# A nanobody against a zinc-finger domain protein

The target was a transcription factor zinc-finger domain-containing protein from the Nitrospinae/Tectomicrobia group: MTADERRLLCPTCGMMIPIPDGTRPGDMFECPNCAGIMLRLGEKNGEEVLLPVQMISCPSCGERIPIDEETPVGTAVRHDGVDYVLTKEFGAFALEAV

The starting binder was a nanobody (VHH): QVQLVESGGGLVQAGGSLRLSCAASGSLSNLLSAGWYRQAPGKQRELVAVIYGNGNTEYADSVEGRSTISSDNAKNTVYLQLSSLKPEDTAVYYCNAYDRDDANSYSYNEYWGQGTQVTVSS

The two are predicted to dock like this:
């Protein structure tokens, strides 16, 4: 680890992950240790944390939508002009049209 | 509820050694990592060393080759051995740990100690 390297815990794999230079609050990046796992730079109690993100497909257009793991079931999501409600089955998020 | 308590800090001459200890008041059932950070006056807190639940370790370049992090799981204690100490190592050293409530969950707990002062004189 270099002296200027910032590291935060990946909640998925438990490794201390280097944060890319220039990363801003809200940005996403892939965990370099867990292939395919997306993380968002967030904040809890005034401190930076990494938050796991599910990538799900929009039912109407097929575009991949990032949904933070902590997003409550029942949250309203609008995408491609359609209103959805977030649901969760067997750990996986889905969007249901309203 | 887990509390972390550091000990082993103090005043030491350059070239000397110290062993820092971090004792947890309770069991960490699914340890993700335990580590040591340090903060010198006017500087940002930096990660010094980390030991993971699988026993792997990582070190800051500034202490590589002259530090060893280890754990005694039976005592819920993590150690940092520092040798060849330099005045630049003067800082408050903080222990932290992350554990997971459930091995099948992304939820985790973060614990910090109150810190122990290490002062290295020339």
């Amino acid at each position: 680890m270099t002296a200027d390297e910032r590291r935060l815990l990946c909640p998925t794999c438990g490794m201390m992950i280097p944060i890319p230079d220039g990363t801003r609050p809200g940005d996403m990046f892939e965990c370099p240790n867990c292939a395919g796992i997306m993380l968002r730079l967030g904040e809890k109690n005034g401190e930076e944390v990494l938050l796991p993100v599910q990538m799900i497909s929009c039912p109407s257009c097929g575009e991949r939508i990032p949904i933070d793991e902590e997003t409550p079931v029942g949250t309203a999501v609008r995408h491609d002009g359609v209103d959805y409600v977030l649901t969760k089955e067997f750990g996986a998020f889905a969007l249901e049209a309203v | 509820q887990v509390q972390l308590v550091e000990s082993g800090g103090g005043l030491v001459q350059a070239g000397g050694s110290l062993r820092l200890s971090c004792a947890a008041s309770g069991s960490l059932s699914n340890l993700l990592s335990a580590g040591w950070y340090r903060q010198a006056p006017g500087k940002q807190r930096e990660l010094v060393a980390v030991i993971y639940g699988n026993g792997n370790t990582e070190y800051a370049d500034s202490v590589e080759g002259r530090s060893t992090i280890s754990s005694d799981n039976a005592k819920n204690t993590v150690y940092l051995q520092l040798s060849s100490l330099k005045p630049e190592d003067t800082a408050v050293y903080y222990c932290n740990a992350y554990d997971r409530d459930d091995a099948n969950s992304y939820s985790y707990n973060e614990y910090w100690g109150q810190g122990t002062q290490v002062t290295v004189s020339s």

In the starting complex, the nanobody's CDR2 and nearby framework met the target's Met1, Arg7, Met15 and Met16. CDR1 and CDR3 covered a largely nonpolar patch around the target's Leu9, Pro11 and Gly14, with CDR3 extending to Pro52 and Glu69.

All structures and outcomes here were computed, and none was measured in a laboratory. Residues are numbered sequentially along each chain, without an antibody numbering scheme. Each variant was compared with the template, the best design up to that point.

## Y106P/E110S

The CDR3 variant Y106P/E110S underperformed badly in silico, yielding no reliable complex. The binder's Tyr106 had rested on the target's Thr12, Pro52 and Glu69, while its Glu110 lay near the like-charged target Glu47. Serine should have eased that repulsion, but proline removed a broad ring and constrained the backbone, possibly at greater cost.

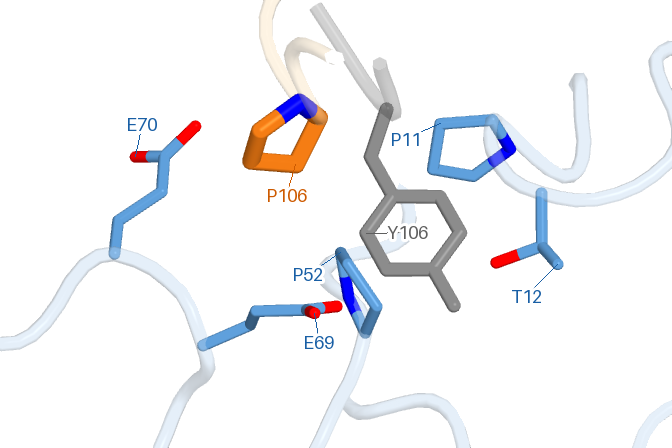
Y106P beside target Pro11, Thr12, Pro52, Glu69 and Glu70, with the old side chain gray, the new one orange and target residues blue. Throughout, dashed lines are the polar contacts of just the one model drawn; the text follows the consensus of the predictions, so the two can differ.

## S33G/Y59W

S33G/Y59W was expected to be a much weaker binder, and its placement was uncertain. In CDR1, Ser33 had only grazed the target's Leu9, Gly14 and Met16. In CDR2, Tyr59 had hydrogen-bonded to target Met1, backbone to backbone. Neither contact obviously required the original side chain, so they did not explain the decline.

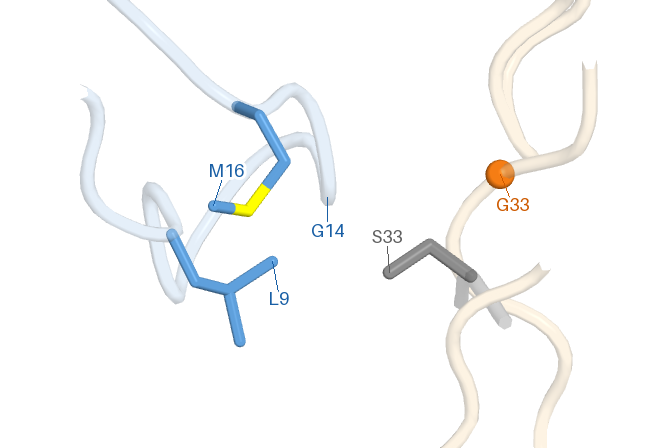
S33G with target Leu9, Gly14 and Met16.

## Y52F/Y106H

Y52F/Y106H was expected to reduce affinity sharply, and no dependable pose emerged. Tyr52 of CDR2 had lain against the target's Met15 and Met16 and hydrogen-bonded to the Met16 backbone. Phenylalanine lacks the hydroxyl for that bond, a plausible cost, although the smaller ring at binder position 106 could also have contributed.

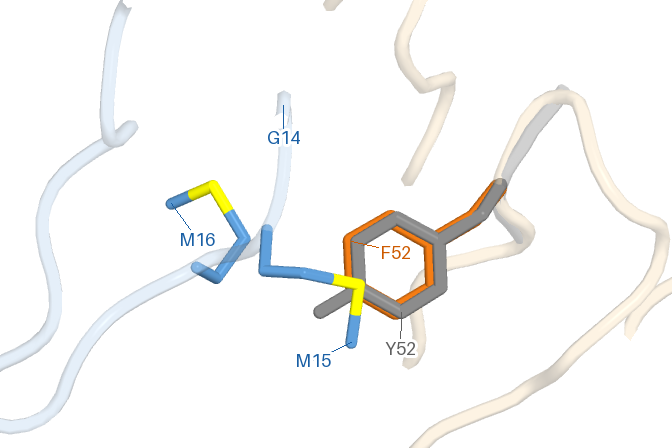
Y52F, overlaid on the template's pose, with target Gly14, Met15 and Met16.

## L32P/Y108R

With L32P/Y108R, the nanobody underperformed severely in silico and could not be placed with confidence. Leu32 of CDR1 had contacted the target's Leu9 and Gly14, and Tyr108 of CDR3 had covered Leu9 and Pro11. Proline may have distorted CDR1, and charged arginine seemed a poor match for this nonpolar surface.

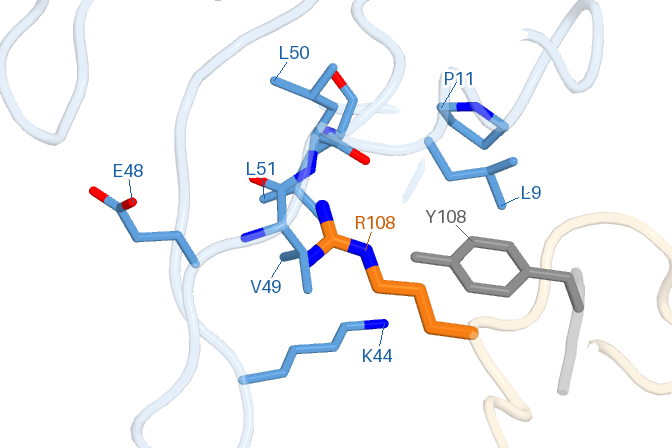
Y108R, overlaid on the template's pose, with target Leu9, Pro11, Lys44, Val49 and Leu50.

## Y59V/Y106I

Y59V/Y106I was expected to enhance affinity and became the template. The binder's Ile106 kept contact with the target's Pro52 and Glu69 but not Thr12, and its Arg100 lost a hydrogen bond to the Thr12 backbone. Val59 merely brushed target Met1, without the earlier backbone bond. A more compact residue at 106 may have let CDR3 settle better, but the contacts, mostly losses, did not account for the gain.

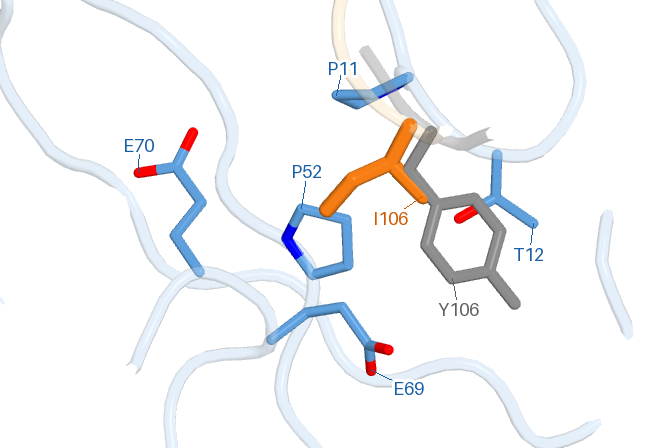
Y106I with target Pro11, Thr12, Pro52, Glu69 and Glu70.

## N56R/V59Y

The CDR2 variant N56R/V59Y underperformed the new template in silico. Tyr59 restored the backbone hydrogen bond to target Met1, while Arg56 made only glancing contact with target Met15, where asparagine had made no lasting contact. The recovered bond was not enough, perhaps because arginine added a flexible, charged side chain with no partner.

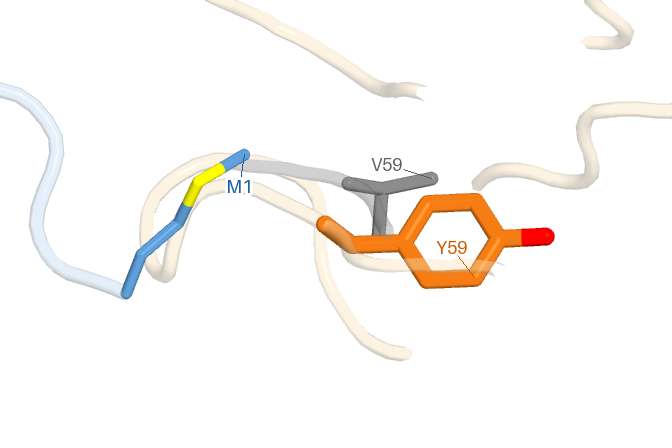
V59Y with target Met1.

## L32D/R100Y

A far weaker binder was expected from L32D/R100Y, which gave no trustworthy pose. The binder's Leu32 had sat against target Gly14, and Arg100 of CDR3 had hydrogen-bonded to the backbone of target Pro11. Aspartate is costly to shield from water, and tyrosine cannot reproduce arginine's bonding geometry, so either replacement could have been responsible.

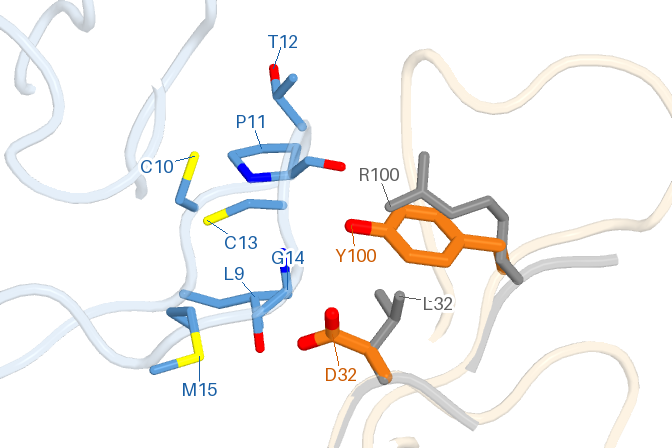
R100Y and L32D, overlaid on the template's pose, with target residues Leu9 through Met15.

## L32F/V59T

L32F/V59T fell far short of the template in silico, with no convincing arrangement of the chains. Threonine is close in size to the binder's Val59, which had scarcely reached target Met1. Suspicion therefore leaned toward Phe32, whose rigid ring may not have fitted where leucine met target Gly14, though it was not tested alone.

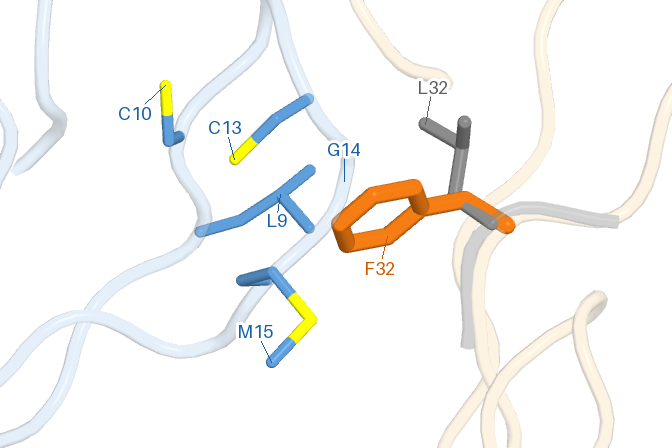
L32F, overlaid on the template's pose, with target Leu9, Cys10, Cys13, Gly14 and Met15.

## V50K/I106K

V50K/I106K was expected to reduce affinity greatly and left the binding mode unresolved. Val50 of CDR2 had lightly touched target Met16, and Ile106 had leaned on the target's Pro52 and Glu69. Lysine at 106 might have paired with nearby glutamates, but no such benefit appeared. A charge beside the methionine was a likely liability.

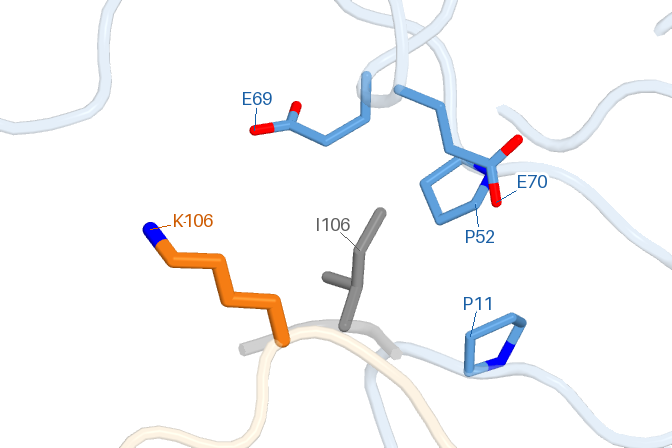
I106K, overlaid on the template's pose, with target Pro11, Pro52, Glu69 and Glu70.

## V59Y/E110I

V59Y/E110I outperformed the template in silico and replaced it. The binder's Glu110 had by then no persistent contact, whereas Ile110 packed against the target's strand residues Glu47 and Val49. Tyr59 regained its backbone bond to target Met1. Since V59Y had also appeared in a variant that underperformed, the likelier contributor was isoleucine, which supplied nonpolar surface and removed a charge from an acidic neighborhood.

The wider interface shifted too. The binder's Val50 and Tyr98 now pressed on target Met16, and its framework Glu46 on target Ala3. In exchange, binder Leu32 left target Gly14, Glu58 lost its salt bridge to target Arg7, and Asp61 stopped packing against target Met1.

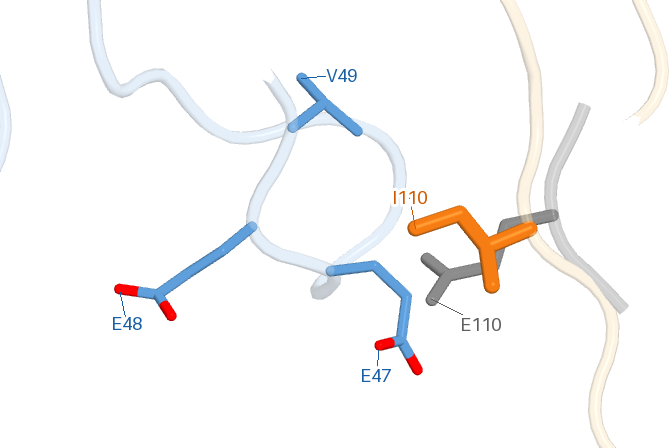
E110I with target Glu47, Glu48 and Val49, the template overlaid on the variant's pose.

## S107N/N109S

The CDR3 variant S107N/N109S was expected to be a weaker binder. Ser107 had hydrogen-bonded to the target's Lys44 and Glu70, but the longer asparagine only skimmed Lys44. Ser109 gave up asparagine's faint contact with target Lys44 and Asn45. Hydrogen bonds from binder Tyr108 to the target's Leu9 backbone and from Tyr59 to Met1 also vanished, as did Val50's packing on Met16. A short hydroxyl side chain at 107 may have helped hold the loop in register.

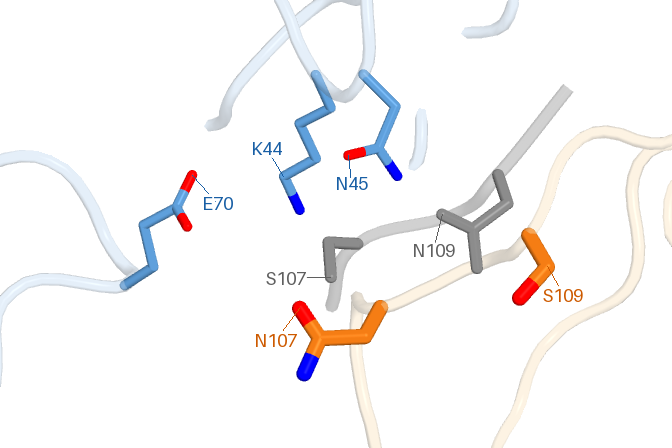
S107N and N109S with target Lys44, Asn45 and Glu70.

## S33M/R100A

S33M/R100A underperformed in silico. The binder's Met33 made firm contact with target Met16, which serine had only approached, but Ala100 could not keep arginine's hydrogen bond to the target's Pro11 backbone. The added packing apparently did not offset that loss, or carried a cost of its own.

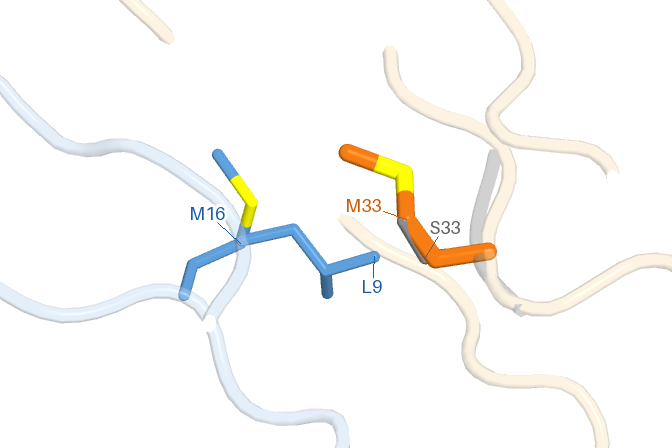
S33M with target Leu9 and Met16.

## S105P/I106H

S105P/I106H was expected to be a stronger binder and was carried forward. Neither serine nor proline at CDR3 position 105 steadily touched the target. Ile106 had contacted the target's Pro52, Glu69 and Glu70, whereas histidine kept only Glu69, and the binder's Asn104 now packed against and hydrogen-bonded to Glu70.

Proline may have favored a loop shape that presented Asn104, and polar histidine may have suited the acidic target loop. His106 had also been part of Y52F/Y106H, so that earlier decline probably owed more to Phe52 or to the different template.

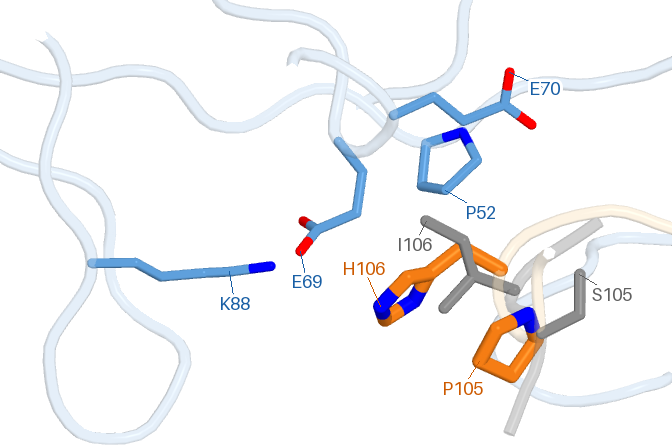
I106H and S105P with target Pro52, Glu69, Glu70 and Lys88.

## Y52W/E58W

A large reduction in affinity was expected for Y52W/E58W, which had no well-defined pose. In CDR2, Tyr52 had spanned the target's Gly14, Met15 and Met16 while bonding to the Met16 backbone, and Glu58 had rested on target Met1. The tryptophans may have crowded this surface, and the hydroxyl at 52 was again removed.

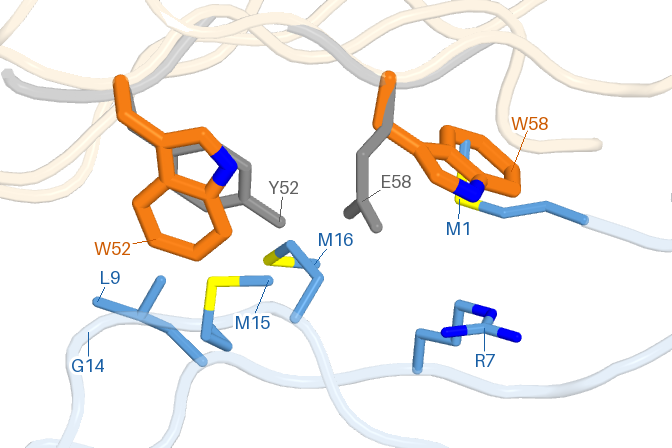
Y52W and E58W, overlaid on the template's pose, with target Met1, Arg7, Leu9, Gly14, Met15 and Met16.

## Y59S/Y108W

Y59S/Y108W underperformed by a wide margin in silico. Binder position 59 touched target Met1 only lightly, before and after. Tyr108 had hydrogen-bonded through its side chain to the backbones of the target's Leu9 and Leu50, while packing on Leu9, Pro11 and Val49. Tryptophan lost those bonds and left Leu9, lying instead on Pro11, Lys44, Val49 and Leu51. Its backbone still bonded to target Lys44 and now also to Glu70.

The binder's Trp112 gained packing on target Glu47, but its Asp101 lost a salt bridge to Lys44, Asn104 its bond to Glu70, and Tyr98 its contact with Met16. The larger ring seemed to have displaced CDR3, and the new contacts did not compensate.

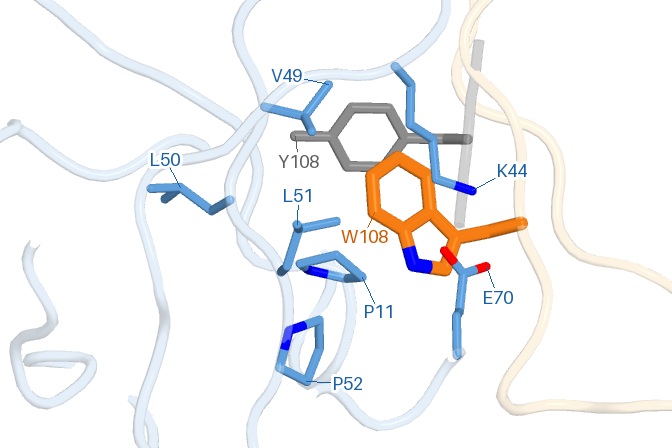
Y108W with target Pro11, Lys44, Val49, Leu50, Leu51, Pro52 and Glu70.

## R100T/Y108F

R100T/Y108F was expected to be a far weaker binder and produced no credible complex. In this template, the binder's Arg100 was only just in touch with target Pro11. The more evident loss was the Tyr108 hydroxyl, without which the ring could not bond to the target's Leu9 and Leu50 backbones, although a cost from Thr100 could not be excluded.

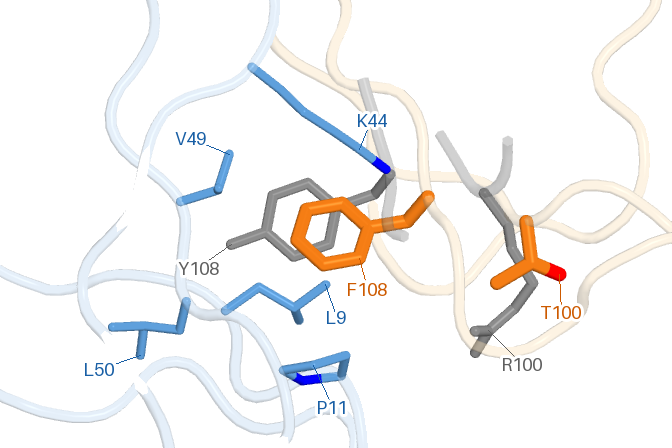
Y108F and R100T with target Leu9, Pro11, Lys44, Val49 and Leu50.

## E58Y/D101Y

E58Y/D101Y was expected to reduce affinity markedly, and the model found no secure placement for it. The binder's Glu58 had contacted target Met1, and Asp101 of CDR3 had formed the salt bridge with target Lys44. Neutral tyrosine could not maintain that pairing, and the added bulk at either position may have compounded the loss.

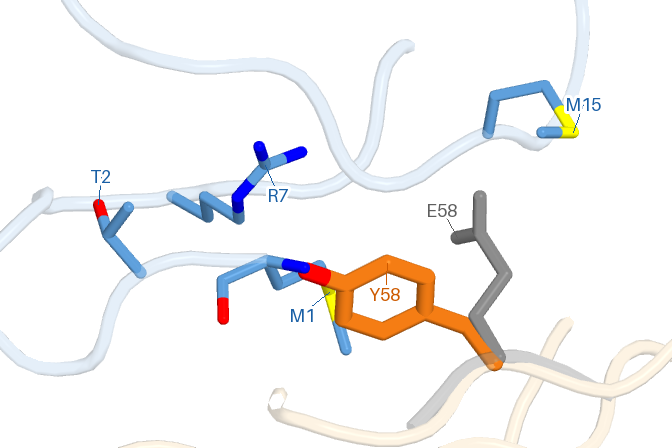
E58Y, overlaid on the template's pose, with target Met1, Thr2, Arg7 and Met15.

## The resulting design

The best design overall carried S105P/Y106H/E110I, with position 59 back to tyrosine. It far outperformed the starting nanobody in silico, although its interface was predicted with only moderate confidence.

Its sequence was: QVQLVESGGGLVQAGGSLRLSCAASGSLSNLLSAGWYRQAPGKQRELVAVIYGNGNTEYADSVEGRSTISSDNAKNTVYLQLSSLKPEDTAVYYCNAYDRDDANPHSYNIYWGQGTQVTVSS

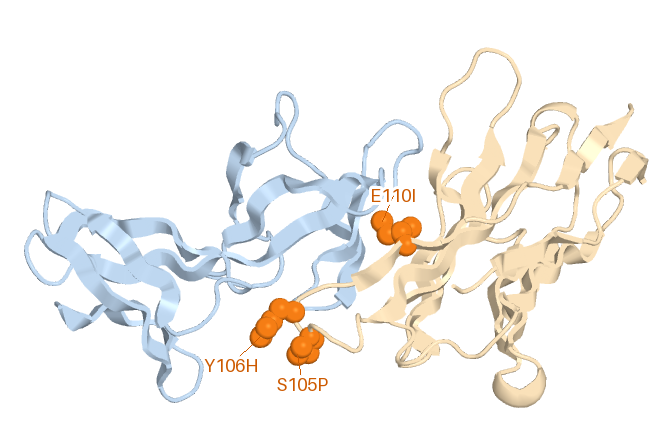
The final complex, with the target pale blue, the binder pale orange and side chains that differ from the start as orange spheres.

## What the target wants from a binder

Because the replacements came in pairs, preferences at single positions remained inferences. The predictions favored tyrosine at binder positions 52 and 108, where a ring covered nonpolar surface and a hydroxyl reached the target's backbone, at Met16 for the former and at Leu9 and Leu50 for the latter. Nonpolar packing from the binder's Leu32, Val50 and Tyr98 completed the patch around target Leu9 and Met16, while its Leu47, Glu58 and Asp61 held target Met1.

Along CDR3, the predictions favored an acid at 101 and small polar residues at 104, 107 and 109 to engage the target's Lys44 and Glu70. They also favored proline at 105 together with histidine at 106 beside target Glu69, and a nonpolar residue at 110 against target Glu47.

The changes to avoid, by the same predictions, were removing either tyrosine hydroxyl, enlarging those rings, introducing charge on the nonpolar patch, and giving up Leu32, Arg100 or the Asp101 salt bridge.